# Mutations in a minibinder against a nuclear transport factor 2 family protein

The target is a nuclear transport factor 2 family protein from Bacteroidota.

Target sequence: MKSILSITILAFTFFLSCSPATENVEKNEARANVETPVSEEEKAINQLVADAYKALNFKTGTQPDYEAIKALFTAKATLVNMGGESPEFSFIDDFIAGFKAAIDAGELTSVREWELGGETESFGKIGHRISASNAIFNENEEAAEKNVNSFQVVKVDGKWLINSIVWDVESEGMPIPVQYLTKQ

Starting binder: DENAELLSAFNAAIDAIEPILRKLVREAKERGLITPEEAQRLFRKIERAARRAMRMFRLFLESQ

Predicted structure:
Amino acid sequence: MKSILSITILAFTFFLSCSPATENVEKNEARANVETPVSEEEKAINQLVADAYKALNFKTGTQPDYEAIKALFTAKATLVNMGGESPEFSFIDDFIAGFKAAIDAGELTSVREWELGGETESFGKIGHRISASNAIFNENEEAAEKNVNSFQVVKVDGKWLINSIVWDVESEGMPIPVQYLTKQ
Amino acid sequence: DENAELLSAFNAAIDAIEPILRKLVREAKERGLITPEEAQRLFRKIERAARRAMRMFRLFLESQ
């Protein structure tokens, strides 16, 4: 239960007042002219990640489809929020329960998260995507934050599912590398 | 029911304070007292603190 609030807010206490590679044109001219095609497996993984962001999104006055969220994950998928003062670890069922509790309580009234870019690799039935996203909670556009989400995915019975998400938040001393901001 | 009323009142209080704090940060930025990057950090801290306060109060009520 405690770990789930971190999906909405990554910072801590109420008392926190005053007191967060690619282009090689000259060296690889032939490679720069021939971009590697995205495989069908990588397209499917990229779509799964896009579907995850979509499933978490909801507008003020509504709620997400919790079964649709769960359907994207393996039964014991893990989520790890590294963007707060301490790591928060959850299994998918606990994550969804806390997401629902925060929404039911009025703590979280909307989520708008979308991908900025990322990179996918796969081999056989495993894959991963580093995915940069922008997130706005409760329509608070001035508090928008950028995240890097590490998705570990597995293919089960012909269907890609999320087995793990680990994420951190962009901060002043830790900008998101440009390669994660490019759609691929 | 009683817990729900207390939670609702607490969350309403946080929702009332949060825009006031954001307005002060915005004014400081517009007057050049803080940079846009500093204002962005403060907006995020205000939101995170508000959500954490709401979460902690809810969890406290649930432990009763």

All structures and outcomes here are computed, and none has been confirmed experimentally.

## 1. Gln40Lys and Arg55Lys

Predicted binding improves after Gln40Lys and Arg55Lys, both in the binder's second helix. Position 40 gives up backbone hydrogen bonds to target Glu142 and Ala144, position 55 loses a salt bridge to target Glu88, and the lysines only graze Glu142 and Glu107, respectively. These losses do not explain the gain. The mutant becomes the template, the best design so far, against which the next is compared.

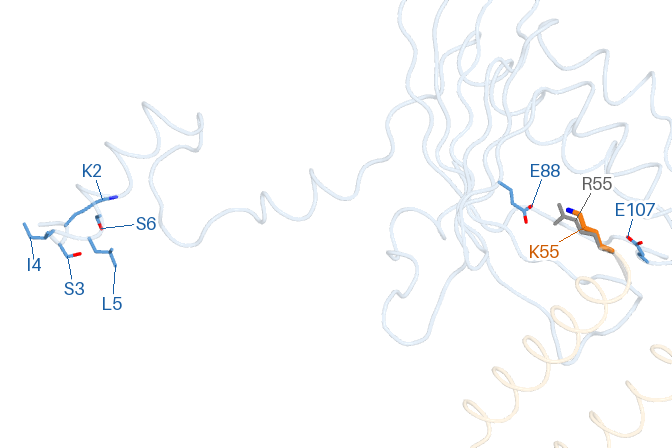
Arg55Lys near target Glu88 and Glu107, with the old side chain gray, the new one orange and target residues blue. Throughout, dashed lines are the polar contacts of just the one model drawn; the text counts only contacts that most of the models share.

## 2. Phe43Met

The Phe43Met mutant is predicted to bind worse and is discarded. Methionine lies against the same target loop residues as phenylalanine, Glu142 and Ala143, so a broad, rigid ring may cover this surface better than a flexible chain.

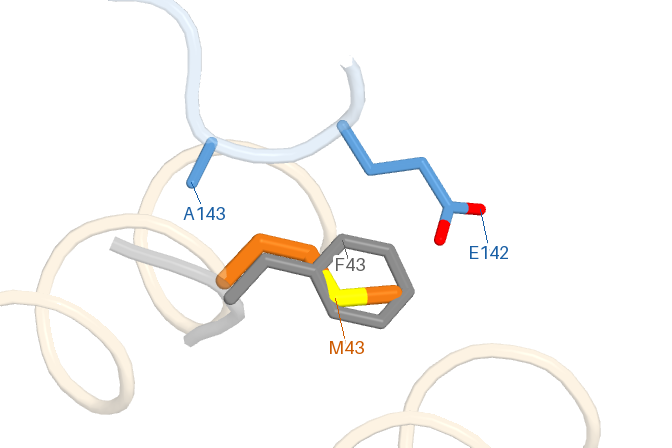
Phe43Met beside target Glu142 and Ala143.

## 3. Phe43Gln

Phe43Gln seems, in the model, to hurt binding severely. No reliable placement of the binder emerges, and the template keeps Phe43. Glutamine is polar as well as flexible, which plausibly makes it a poorer partner still for target Glu142 and Ala143.

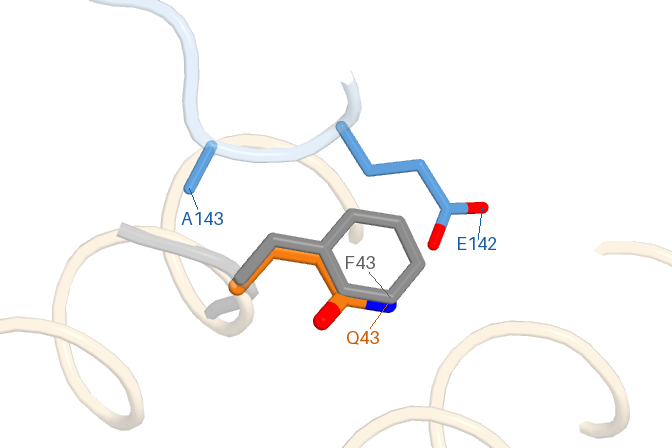
Phe43Gln laid onto the template's pose, beside target Glu142 and Ala143.

## 4. Arg51Phe

Predicted affinity increases following Arg51Phe. In the second helix, the arginine rests on target Phe137 alone, whereas phenylalanine also reaches Glu107, Leu108 and Asn138. The ring probably buries more nonpolar surface where this strand and the neighbouring loops meet. Phe51 joins the template.

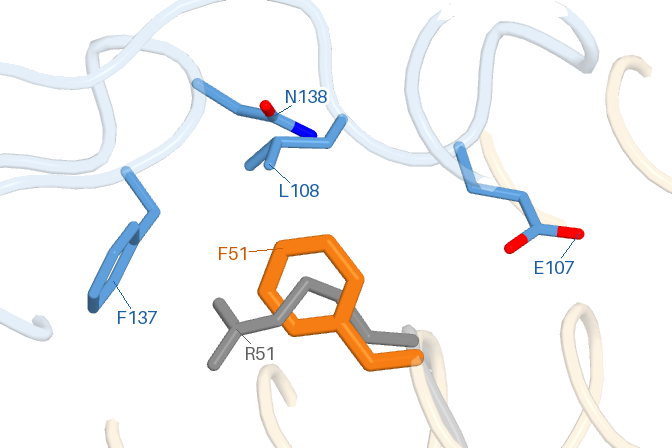
Arg51Phe among target Glu107, Leu108, Phe137 and Asn138.

## 5. Arg22Phe and Glu47Ser

Modelled binding remains comparable after Arg22Phe and Glu47Ser. In the first helix, Phe22 replaces glancing contacts to target Asn140 and Glu142 with packing against Ala143, which position 47 now only brushes. Binder Glu18 gains a hydrogen bond to target Asn140. Gains and losses may cancel, and the template stands.

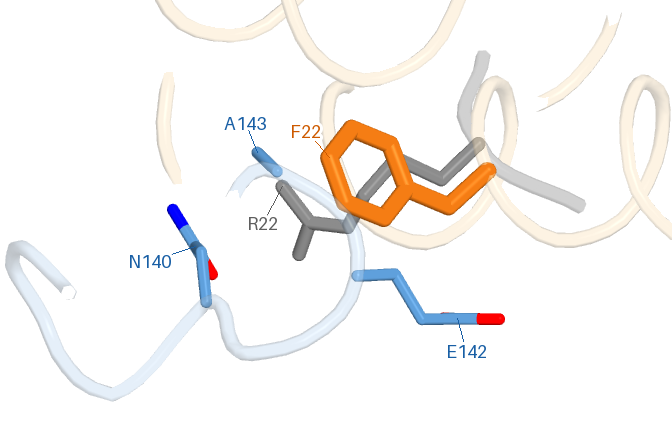
Arg22Phe near target Asn140, Glu142 and Ala143.

## 6. Arg44Ile

The Arg44Ile mutant is predicted to bind better. Isoleucine preserves the second helix's packing against target Ala143 and Glu145 but cannot make arginine's hydrogen bonds to the backbone of Ala144 and Glu170. A compact hydrophobic group apparently matters more here than those bonds. Ile44 is carried forward.

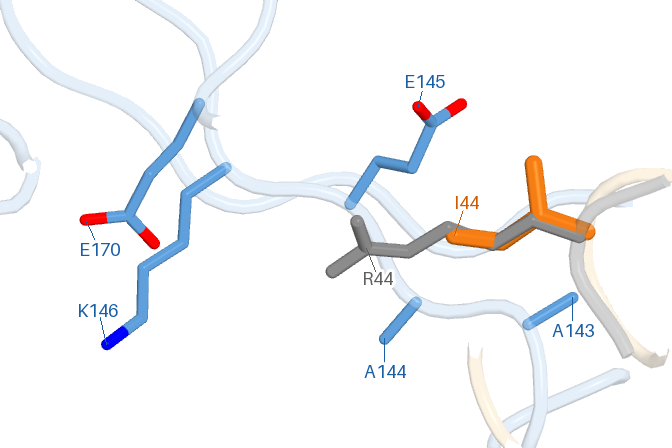
Arg44Ile near target Ala143, Ala144, Glu145 and Glu170.

## 7. Arg52Ala

Arg52Ala appears neutral for predicted binding. It removes a salt bridge between the second helix and target Glu85, and alanine finds no lasting partner. The bridge seems to contribute little in this template, which keeps Arg52.

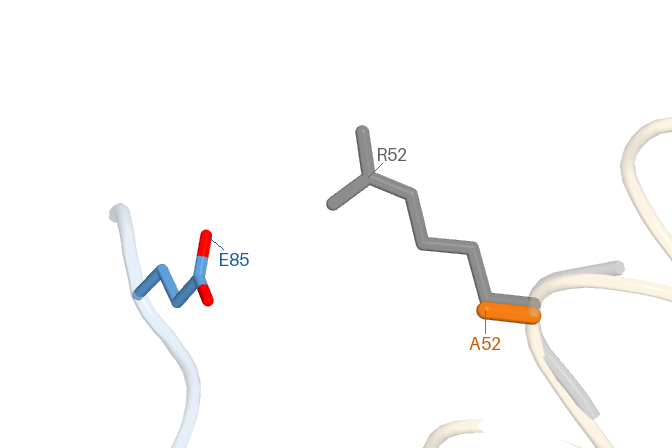
Arg52Ala near target Glu85.

## 8. Ala13Gly and Glu37Ser

Computed affinity increases following Ala13Gly and Glu37Ser. Position 13, in the first helix, has no stable target contact either way. In the second, Ser37 hydrogen-bonds to target Glu172, which glutamate only skims. Meanwhile, binder Arg41 loses its salt bridge to Glu172, and Arg26 its packing against Glu142. Relief of charge repulsion at position 37 is plausible, but neither mutation is tested alone. Both enter the template.

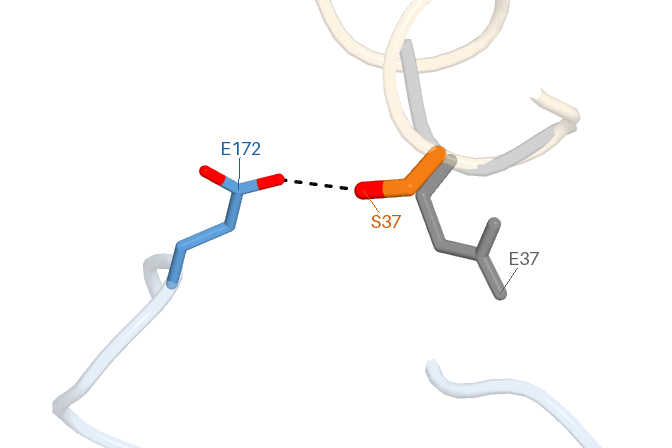
Glu37Ser beside target Glu172, with the old binder laid onto the new pose.

## 9. Lys40Leu and Glu47Arg

Predicted binding deteriorates sharply after Lys40Leu and Glu47Arg, and the binder has no dependable pose. In the current template, Lys40 hydrogen-bonds to the backbone of target Glu142 and Ala144, while Glu47 lies against Phe137 and Ala143 and hydrogen-bonds to Asn140. Leucine's side chain cannot form such bonds, and arginine adds length and reverses the charge. Either could be responsible, and neither is kept.

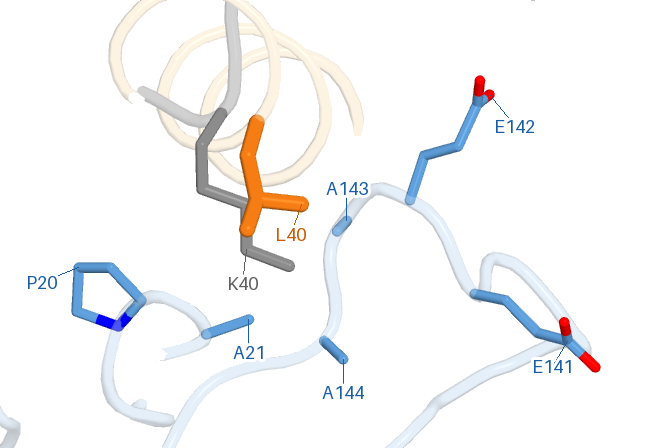
Lys40Leu laid onto the template's pose, near target Glu142, Ala143 and Ala144.

## 10. Arg52Ala

On the updated template, the Arg52Ala mutant is predicted to bind worse. Arg52 now has no persistent target contact, yet its removal shifts the pose, bringing Ala52 against target Ile9. No lost contact at this position explains the decline, and the earlier neutral result suggests that the effect depends on background. Arg52 stays.

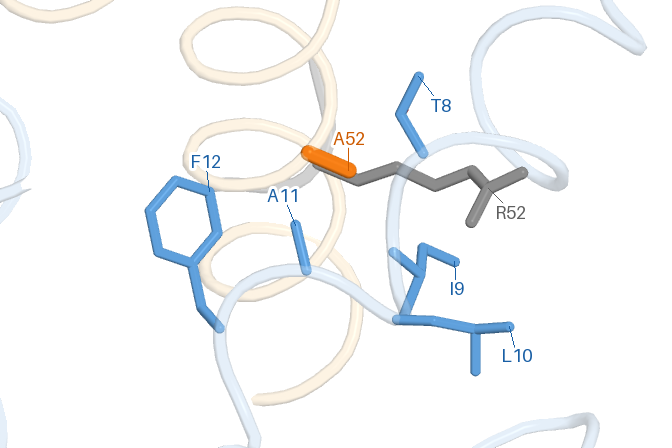
Arg52Ala near target Ile9 and its neighbours.

## 11. Arg48Ile and Phe51Leu

Together, Arg48Ile and Phe51Leu seem to hurt modelled binding badly. The binder cannot be placed with confidence, and both are rejected. Isoleucine cannot reproduce Arg48's salt bridge to target Glu145, and leucine offers less surface than Phe51 to the patch around Leu108 and Phe137. Their separate costs are unresolved.

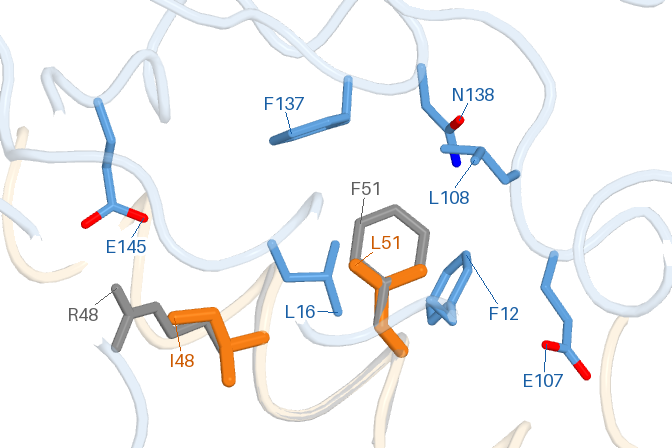
Phe51Leu and Arg48Ile laid onto the template's pose, near target Leu108, Phe137 and Glu145.

## 12. Leu24Glu

Predicted affinity is maintained following Leu24Glu. Neither side chain at this first-helix position engages the target steadily, which may explain the tolerance. Binder Arg41 regains its salt bridge to target Glu172 without evident benefit, and the template is unchanged.

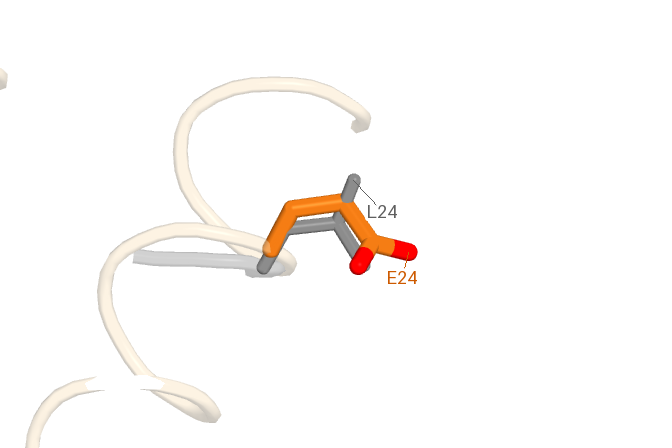
Leu24Glu, with no target residue close enough to be drawn.

## 13. Arg22Tyr and Arg26Ser

Computed binding deteriorates greatly after Arg22Tyr and Arg26Ser. Tyr22 settles against target Asn140, but Ser26 loses the salt bridge that the template's Arg26 makes to Glu142. An aromatic residue at position 22 was tolerated in mutant 5, so the lost bridge is the likelier cause, though it is not isolated. Both arginines remain.

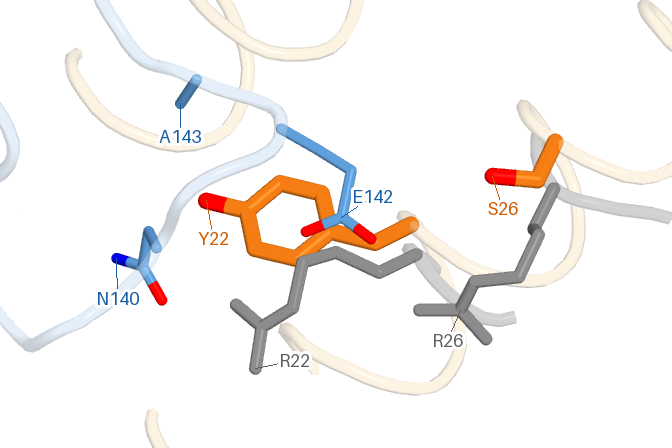
Arg22Tyr and Arg26Ser near target Asn140, Glu142 and Ala143.

## 14. Phe51His and Arg58Lys

The mutant with Phe51His and Arg58Lys is predicted to bind far worse. In a different pose, His51 hydrogen-bonds to the backbone of target Gly106 instead of covering the Phe137 patch. Lys58 retains neither arginine's packing against target Ala101 and Glu107 nor its salt bridge to Glu107. Conserving a ring and a charge appears insufficient, and the pair is dropped.

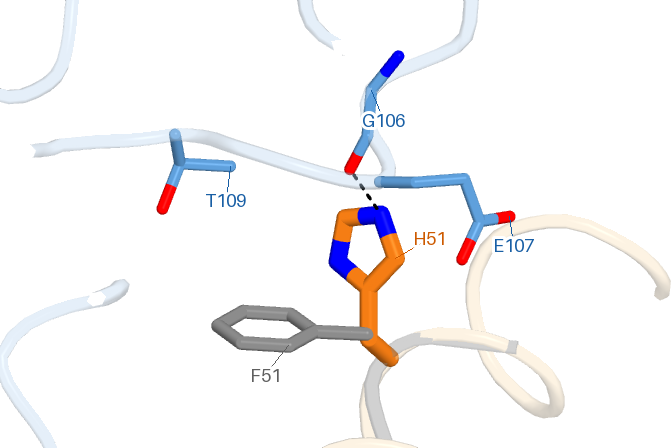
Phe51His near target Gly106, Glu107 and Thr109, with the old binder laid onto the new pose.

## 15. Glu47Ala

Glu47Ala seems to hurt predicted binding severely, leaving no trustworthy pose, so Glu47 is retained. Alanine cannot hydrogen-bond to target Asn140 and offers little to Phe137 and Ala143. Serine's tolerance in mutant 5 argues against a strict need for glutamate, although that earlier background also had Phe22 and a bond from binder Glu18 to Asn140.

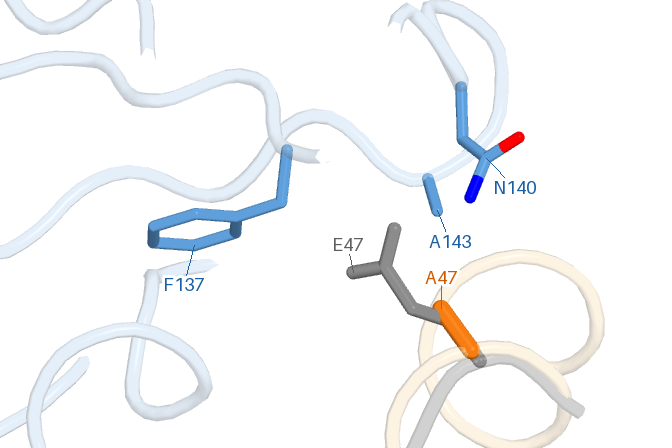
Glu47Ala laid onto the template's pose, near target Phe137, Asn140 and Ala143.

## 16. Glu18Lys and Phe51Leu

Modelled affinity decreases steeply following Glu18Lys and Phe51Leu. The pose shifts, and position 18 trades a faint contact with target Asn140 for one with Asn138. Leu51 only grazes target Glu107 and Asn138, and both it and binder Glu47 lose Phe137. This fits a need for the larger ring, though Lys18 may contribute. Neither is adopted.

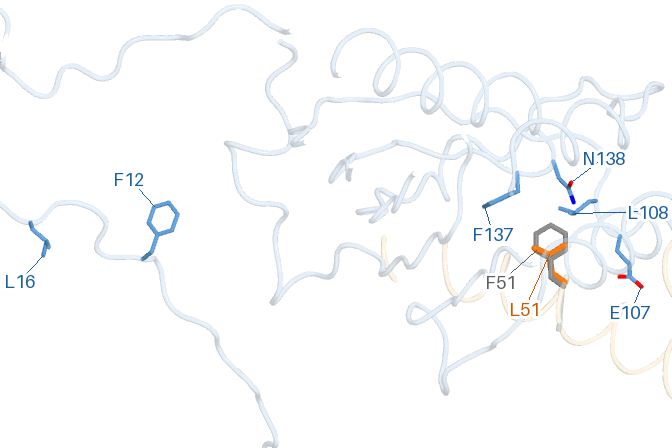
Phe51Leu near target Glu107, Leu108, Phe137 and Asn138.

## What the predictions favor

The best design is mutant 8, carrying Ala13Gly, Glu37Ser, Gln40Lys, Arg44Ile, Arg51Phe and Arg55Lys. It is predicted to bind far better than the starting binder, with a confidently modelled interface.

Final binder: DENAELLSAFNAGIDAIEPILRKLVREAKERGLITPSEAKRLFIKIERAAFRAMKMFRLFLESQ

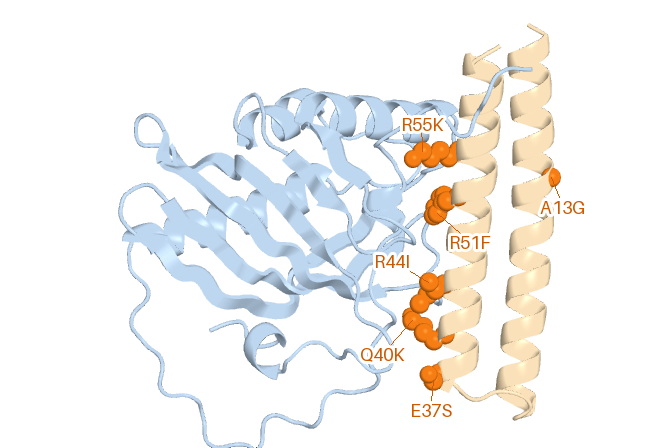
The final complex, with the target pale blue, the binder pale orange and side chains that differ from the start as orange spheres.

The predictions favor a second helix that presents nonpolar side chains to the target: phenylalanine at 43 against Glu142 and Ala143, isoleucine at 44 against Ala143 and Glu145, and phenylalanine at 51 over Leu108 and Phe137. Glu47 adds packing and a hydrogen bond to target Asn140. Single mutations support each of these choices.

Around this core, binder Arg26, Arg48 and Arg58 pair with target Glu142, Glu145 and Glu107, respectively. Binder Lys40 bonds to the loop backbone, Ser37 to Glu172, and the untested Met54 rests against Glu107. Evidence for the tested outer positions comes only from paired mutations.

The models disfavor replacing either phenylalanine with smaller or more polar residues, cutting Glu47 back to alanine, and stripping the three paired arginines. Additional salt bridges are not reliably rewarded, and even a residue without steady contacts, such as binder Arg52, may not be safe to remove.